The binder covered a patch of loops and neighbouring helical surface on vanillate O-demethylase oxidoreductase VanB from Lysobacter lacus. All structures and binding outcomes described here were computed, with affinity predicted from a modelled interface rather than measured.

Target sequence: MQATTDAIERSIVINAPRERVWRALTDTTEFGTWFGAKLQGQSFTAGQRVRGPITSCGHEHIDFDVVVERIEPQTVLAYRWHPYPVDPSVDYSAETPTLVTFTLSEAPDGATRVTVVESGFEQVPPARRLEAFRMNDRGWAAQLDCLARHVEHA

Starting minibinder, 80 residues: QRLSLTPEELRANPEVQQLVREMREAYERAKRDPAARESNAARYRELMDRLFALIAKYNVPAKDFFTGMELYAYLERRRR

Predicted starting complex, target first:
């Protein structure tokens, strides 16, 4: 039981095969659709920077902006970013990024479990750490619901 | 008129569109100009509060207006 006290963990079971869920995670047009970012034409490839504006109304000046750390087909997508980067007075590029890791595993009846872990919050400056953790914790729960609706409704 | 708007009607609302433009401008000026960073950041936060108040005023279902992480940012700000 390693403490992940600096980490968020959220899971959802999606009623779809692993291959379908993987495509929704790794096709940047699909990812951008359920996540809410304009990422069309890019690729989740290890070492690549993927970025584009958030599409939610009133947030279009904020970028989804990640560096892909690892991709293992149909199993793992991991990238680094800066959590909750909404304060224009902060230079987030000077901070140590957190790591976001999506993992797919089997669930009953041919469904797929998606687990997202965001780790490294102990490296976020103390002044904003709790707020960033709280917002992203709730945010990942909502984002997994969006992913499930995207995949299952399609 | 009525107390409620659809999400589409609220997005098209001229006051909302003006707020979103001003928010973008304040955000970008804060990033670009260190000497005016704090004043533009304060303006940005004020504008965001006004946007969230308009969403609440017109009783737009937040889940139909925001997606994902933005939904919970809105809901948490409403609780304060």
């Amino acid at each position: 039981m390693q403490a992940t006290t600096d980490a968020i963990e959220r899971s959802i079971v999606i009623n779809a095969p692993r291959e379908r869920v993987w495509r929704a995670l790794t096709d940047t047009t699909e990812f951008g659709t359920w996540f809410g970012a304009k990422l069309q034409g890019q690729s989740f490839t290890a070492g690549q920077r993927v970025r584009g504006p958030i599409t939610s109304c009133g947030h279009e000046h904020i970028d989804f902006d990640v560096v892909v750390e690892r991709i293992e087909p149909q199993t793992v997508l991991a990238y680094r970013w800066h959590p909750y980067p909404v304060d224009p007075s902060v230079d987030y590029s000077a901070e140590t990024p957190t790591l976001v890791t999506f993992t797919l595993s089997e669930a009953p009846d041919g469904a797929t479990r998606v687990t997202v872990v965001e780790s490294g919050f102990e490296q976020v400056p103390p002044a904003r750490r709790l707020e960033a953790f709280r917002m992203n914790d709730r945010g990942w729960a909502a984002q997994l619901d969006c992913l499930a609706r995207h995949v299952e409704h399609a | 008129q009525r107390l409620s708007l659809t999400p589409e009607e609220l997005r098209a609302n001229p006051e909302v569109q003006q707020l979103v433009r001003e928010m973008r401008e304040a955000y970008e000026r804060a990033k670009r100009d260190p000497a005016a960073r704090e004043s533009n950041a304060a303006r940005y936060r004020e504008l965001m509060d006004r946007l969230f108040a308009l969403i609440a005023k017109y009783n737009v279902p937040a889940k139909d207006f925001f997606t994902g992480m933005e939904l919970y940012a809105y809901l948490e700000r409403r609780r304060r």

On the target, one loop ran from Ile54 to Ile62 and another from Tyr84 to Val90, while the helical surface stretched from Glu131 to Cys146. A script chose the swaps and applied them to the template, meaning the best design so far, which at first was the starting binder.

## Trial 1: Tyr27Glu and Tyr72His

When Tyr27Glu and Tyr72His were applied, contact with the target was predicted to weaken greatly. Binder Tyr27, in helix 2, had rested against target His61, Ile62 and Pro88, and Tyr72, in helix 4, against target Arg138 and Ala142. The variant could not be placed reliably. Glutamate seemed a poor match for the largely nonpolar surface around position 27, but the effects of the swaps could not be separated. Neither was kept.

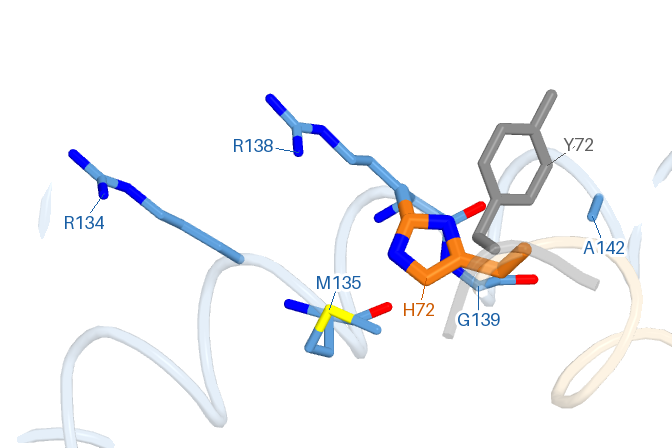
Tyr72His near target Met135, Arg138 and Ala142, with the old side chain gray, the new one orange and target residues blue. Only one of the repeated predictions is pictured each time, with dashes for its possible hydrogen bonds; the text goes by what most predictions agree on, which may be fewer bonds.

## Trial 2: Lys31Glu

Once Lys31Glu was in the sequence, predicted affinity was lower. Binder Lys31, in helix 2, had leaned on target Pro88 and hydrogen-bonded to the backbone of Val90. No dependable pose emerged with glutamate, which cannot donate a hydrogen bond when charged and may have been repelled by nearby target Asp87. Lysine stayed.

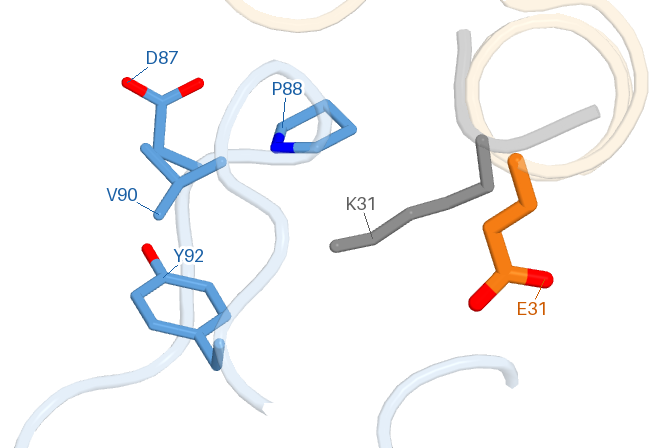
Lys31Glu beside target Asp87, Pro88, Val90 and Tyr92.

## Trial 3: Tyr44Phe

The model's verdict on Tyr44Phe was impaired binding. Binder Tyr44, in helix 3, had touched target His61 and Pro88 and formed a hydrogen bond with His61. The variant's placement was uncertain. Phenylalanine keeps the ring and removes only the hydroxyl, so that hydrogen bond probably mattered. The template kept its tyrosine.

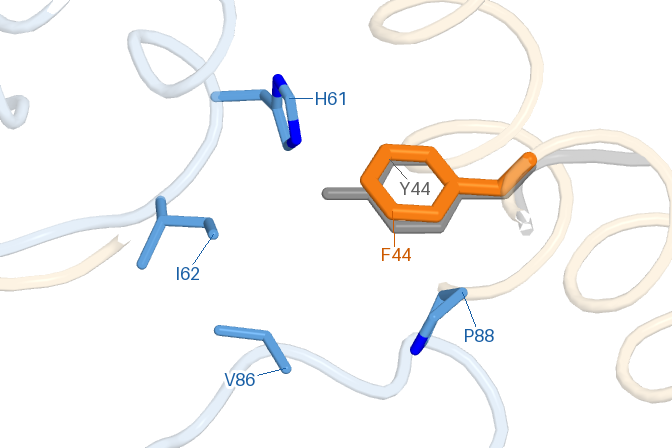
Tyr44Phe laid onto the earlier design's pose, near target His61, Ile62 and Pro88.

## Trial 4: Tyr44Phe and Met69Lys

As a result of Tyr44Phe and Met69Lys, predicted affinity fell. Binder Met69, in helix 4, had nestled among target Trp81, Asn136, Gly139, Trp140 and Gln143. The variant had no trustworthy pose. Burying a lysine beside tryptophans would normally be costly, but Tyr44Phe was already unfavorable alone, so the lysine's share was unclear. Both swaps were dropped.

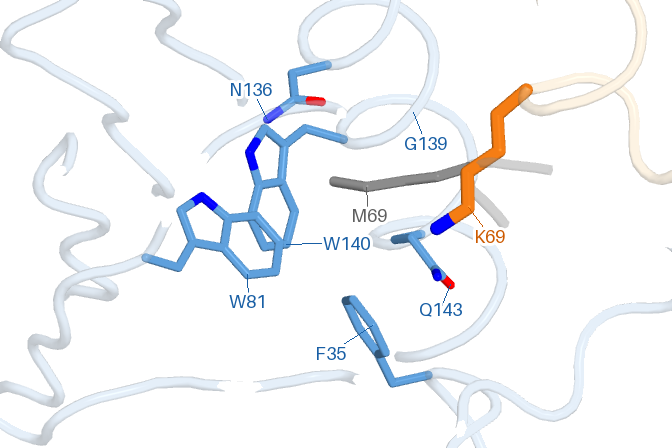
Met69Lys among target Phe35, Trp81, Asn136, Trp140 and Gln143.

## Trial 5: Tyr72Glu

The Tyr72Glu swap enhanced predicted affinity. In binder helix 4, the tyrosine had lain against target Arg138 and Ala142, whereas the glutamate met Arg138 and Gly139. A negative charge beside the positive arginine plausibly explained the gain, although no salt bridge from Glu72 was seen. This design became the template.

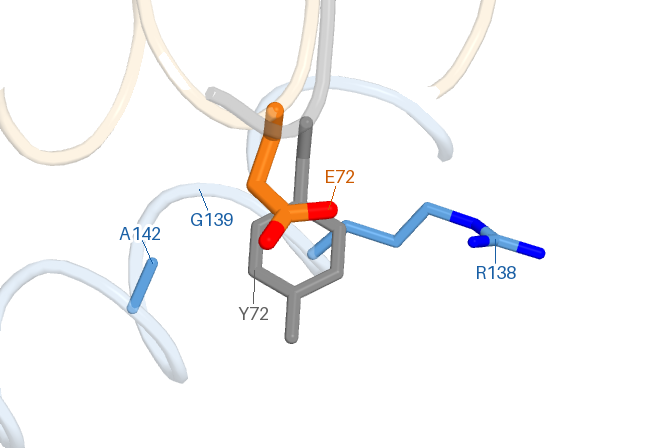
Tyr72Glu next to target Arg138, Gly139 and Ala142.

## Trial 6: Glu70Trp

When Glu70Trp was applied, modelled binding stayed about the same. Binder Glu70, in helix 4, had contacted target Ile54, Ser56 and His59. The larger tryptophan kept these and reached Ile62 and Val86 too. Elsewhere, binder Met23 left target Gly58, binder Met48 left target His59, and binder Thr67 lost its hydrogen bond to the backbone of target Phe35. These losses may have offset the added nonpolar contact. The template was unchanged.

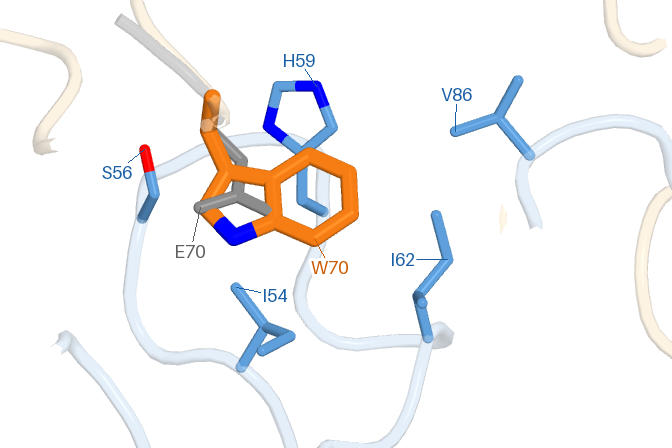
Glu70Trp with target Ile54, Ser56, His59, Ile62 and Val86.

## Trial 7: Gly68Tyr

Once Gly68Tyr was in the sequence, predicted affinity was far lower. Binder Gly68, in the loop just before helix 4, had only grazed target Gly139, Ala142, Gln143 and Cys146. With tyrosine, the binder found no convincing position. There was probably no room for a ring so close to the target helix, and the loop may also have needed glycine's flexibility. Glycine was retained.

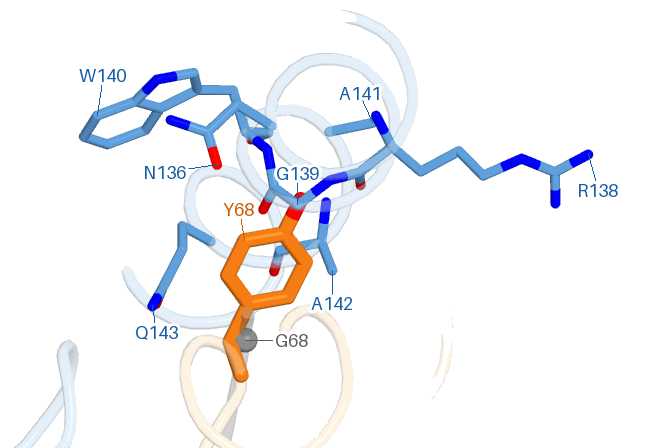
Gly68Tyr laid onto the earlier design's pose, near target Gly139, Ala142 and Gln143.

## Trial 8: Tyr44Arg

For Tyr44Arg, the model returned severely impaired binding. The swap removed the helix 3 tyrosine that met target His61 and Pro88, and left the binder's placement unresolved. Arginine can donate hydrogen bonds but is charged and flexible. Together with the phenylalanine result, this suggested that the site favored both tyrosine's ring and its hydroxyl. The swap was discarded.

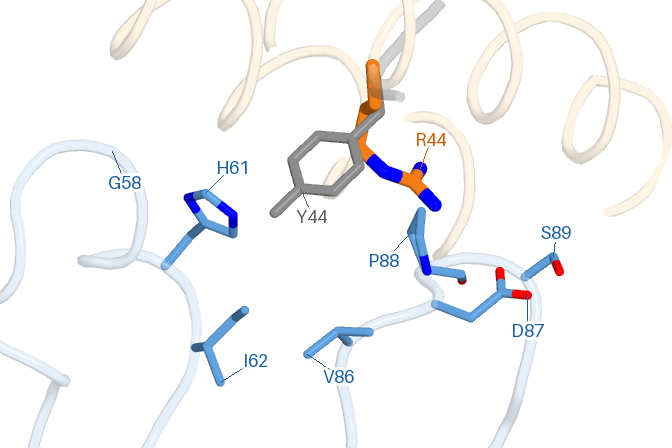
Tyr44Arg laid onto the earlier design's pose, near target His61, Asp87 and Pro88.

## Trial 9: Ala30Met and Met69Leu

As a result of Ala30Met and Met69Leu, much predicted affinity was lost. Binder Ala30, in helix 2, had sat against target Pro88, and Met69 in the pocket by target Trp81 and Trp140. No reliable complex was obtained. Methionine may have crowded the proline, or branched leucine may have fitted the pocket badly. Neither swap was tested alone, and neither was carried forward.

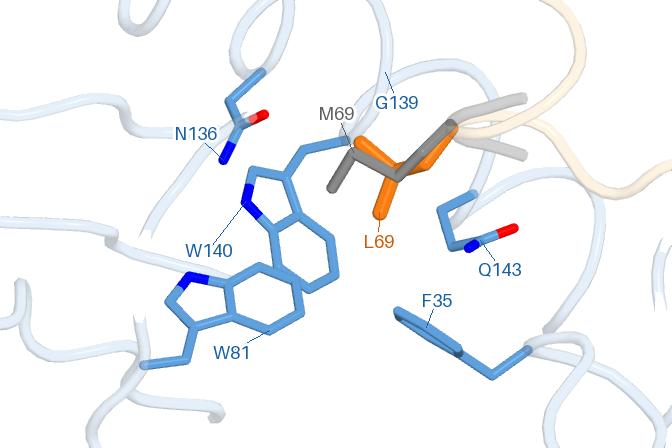
Met69Leu facing target Phe35, Trp81, Gly139 and Trp140.

## Trial 10: Tyr27Leu

The Tyr27Leu swap sharply reduced predicted affinity. In helix 2, binder Tyr27 had spanned target His61, Ile62 and Pro88, bridging both loops. The leucine variant could not be positioned with confidence. Nonpolar character alone seemed insufficient, and the reach and flat face of the ring probably counted. Tyrosine remained.

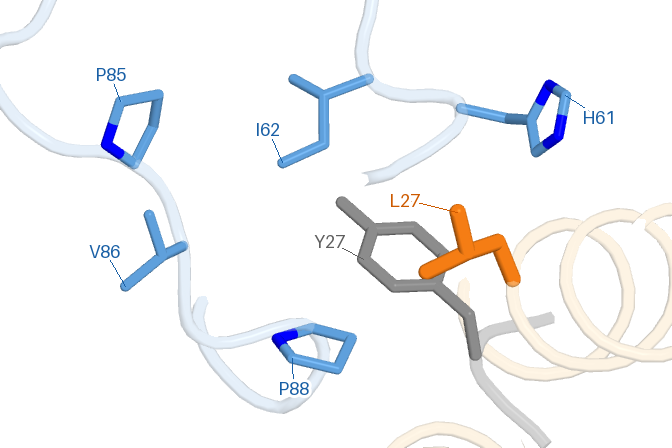
Tyr27Leu near target His61, Ile62, Pro85 and Pro88.

## Trial 11: Arg45Asn and Met69Phe

When Arg45Asn and Met69Phe were applied, contact with the target was predicted to strengthen. Binder Arg45, in helix 3, had formed a salt bridge with target Asp87 in the starting design, but it had no lasting contact in the current template, and neither did asparagine. Phe69 kept the methionine's partners and added target Phe35. Binder Arg24 also gained contact with target His61, and binder Phe52 replaced Met48 against target His59.

A ring filling an aromatic pocket was a plausible explanation, though no variant isolated it. Both swaps entered the template.

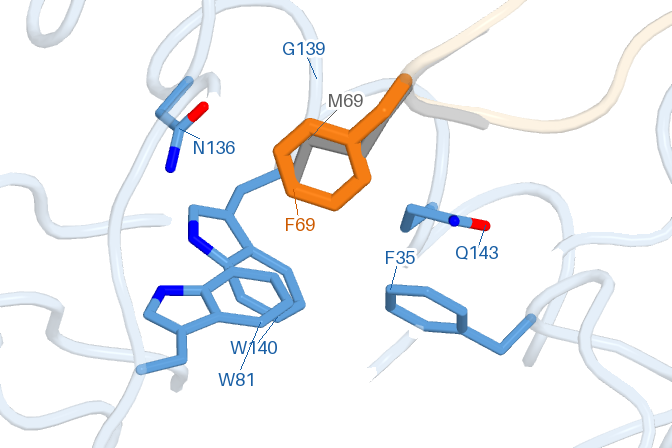
Met69Phe among target Phe35, Trp81, Asn136, Gly139, Trp140 and Gln143.

## Trial 12: Glu70Trp

Once Glu70Trp was in this newer template, predicted affinity was higher. As before, the helix 4 tryptophan added target Ile62 and Val86 to the glutamate's partners, Ile54, Ser56 and His59. The backbone of binder Phe69 gained a hydrogen bond to target Gln143. Binder Phe52 lost contact with target His59, and binder Thr67 lost its hydrogen bonds to target Phe35 and Ser56.

The same swap had been neutral in trial 6, so its value appeared to depend on the background, perhaps on having Phe69 next door. It was carried forward.

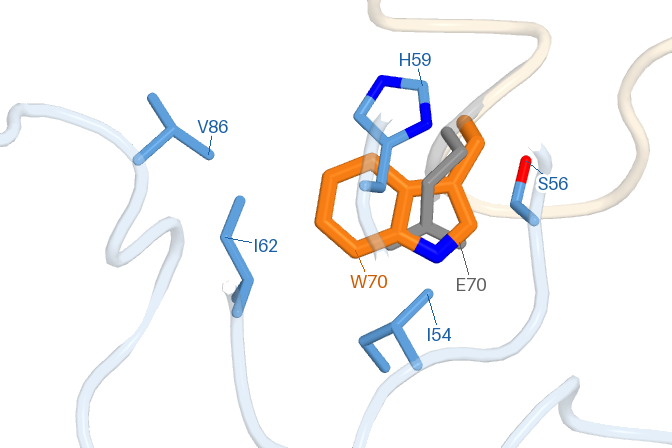
Glu70Trp against target Ile54, Ser56, His59, Ile62 and Val86.

## Trial 13: Arg11Val and Phe65Gln

With Arg11Val and Phe65Gln, the model reported greatly impaired binding. Binder Arg11, in helix 1, and Phe65, in the loop before helix 4, had both touched target Cys57. The variant's pose was unreliable. Shortening one side chain and making the other polar may have uncovered the cysteine, but either swap could have been responsible. Both were rejected.

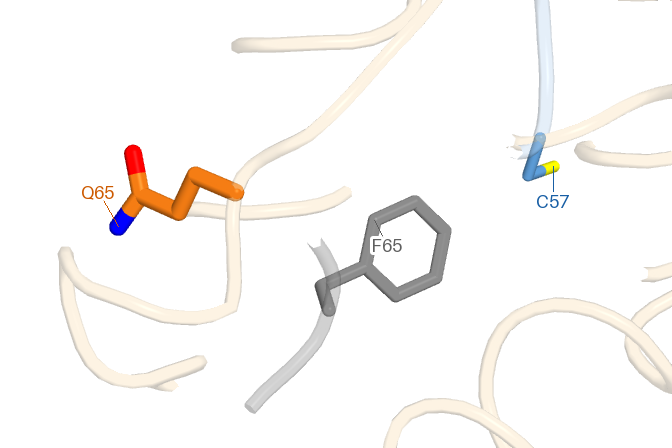
Phe65Gln laid onto the earlier design's pose, beside target Cys57.

## Trial 14: Asn40Ala

As a result of Asn40Ala, predicted affinity was essentially neither gained nor lost. Neither asparagine nor alanine at this position in binder helix 3 made persistent contact with the target, which fitted the neutral outcome. The template kept Asn40.

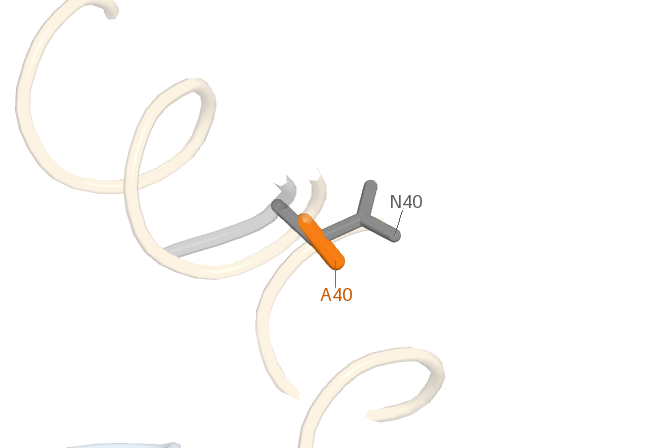
Asn40Ala, with no target residue close enough to be drawn.

## Trial 15: Asn40Ala and Glu72Tyr

The Asn40Ala and Glu72Tyr swaps reduced predicted affinity. Binder position 40 again stayed clear of the target. In helix 4, Glu72 had contacted target Arg138, and the restored tyrosine touched both Arg138 and Ala142, but the hydrogen bond from the binder's Phe69 backbone to target Gln143 disappeared. Since Asn40Ala alone was neutral, the tyrosine was the likely cause. As in trial 5, complementary charge seemed worth more here than a bulky ring. Neither swap was adopted.

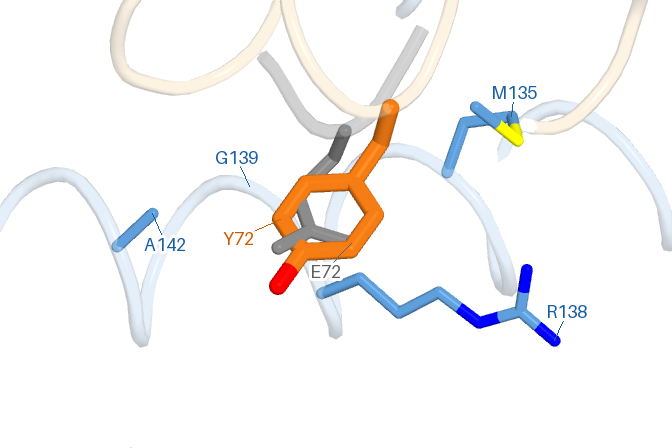
Glu72Tyr near target Met135, Arg138, Gly139 and Ala142.

## Trial 16: Arg77Met

When Arg77Met was applied, modelled binding weakened greatly. Neither side chain at this helix 4 position held a stable contact with the target, yet the binder shifted. Binder Val20 and Met23 left target Gly58, and binder Lys31 traded its hydrogen bond to the target Val90 backbone for a salt bridge with Asp63. Binder Tyr27 gained a hydrogen bond to the target Pro85 backbone, and binder Ala41 met target Pro88. The contacts did not explain why the swap caused this movement. Arg77 was kept.

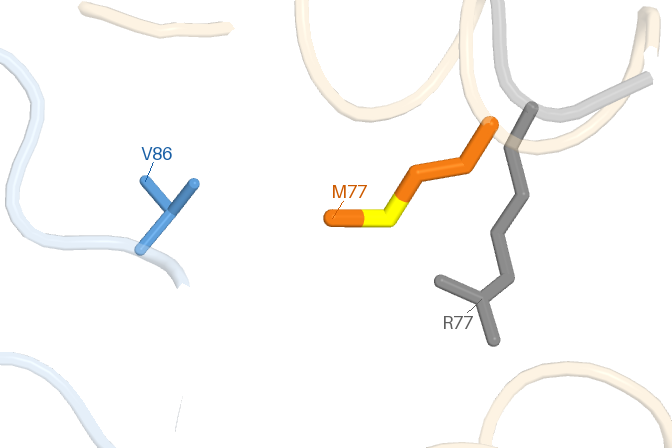
Arg77Met near target Val86, with the old binder laid onto the new pose.

## The resulting design

The best design came from trial 12 and carried Arg45Asn, Met69Phe, Glu70Trp and Tyr72Glu. Its modelled interface was confident, and it was predicted to bind far better than the start.

Final sequence: QRLSLTPEELRANPEVQQLVREMREAYERAKRDPAARESNAARYNELMDRLFALIAKYNVPAKDFFTGFWLEAYLERRRR

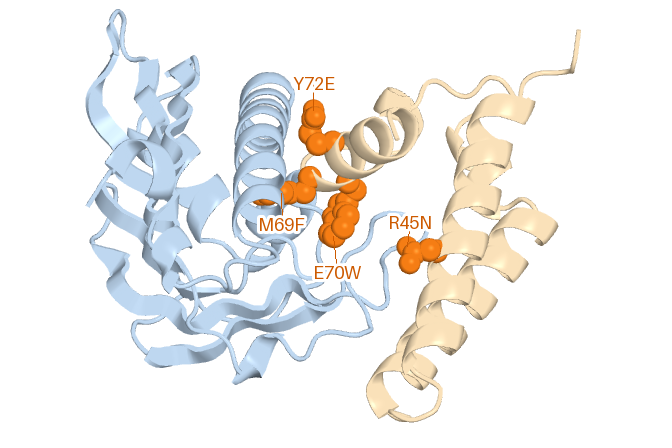
The whole final complex, with the target pale blue, the binder pale orange and side chains that differ from the start as orange spheres.

## What this target wanted

Along binder helix 4, the predictions favored large aromatic residues followed by an acid. Phe69 filled the pocket lined by target Phe35, Trp81 and Trp140, though it was only tested together with Asn45. In that background, Trp70 was favored against target Ile54, Ile62 and Val86. Glu72 suited target Arg138 better than tyrosine did. Binder Glu76 and Arg80, never varied, formed salt bridges with target Arg138 and Glu131, respectively.

At the target loops, the predictions favored keeping binder Tyr27 and Tyr44 against His61 and Pro88, and binder Lys31 as a hydrogen-bond donor to the Val90 backbone. Evidence for binder Ala30 by target Pro88, and for binder Arg11 and Phe65 around target Cys57, came only from paired swaps.

The binder changes to avoid, by these predictions, were a bulky residue at Gly68, an acid at position 31, leucine at 27, and loss of the hydroxyl or ring at 44. Lack of direct contact did not guarantee freedom to change: alanine was tolerated at position 40, but methionine at 77 was strongly disfavored.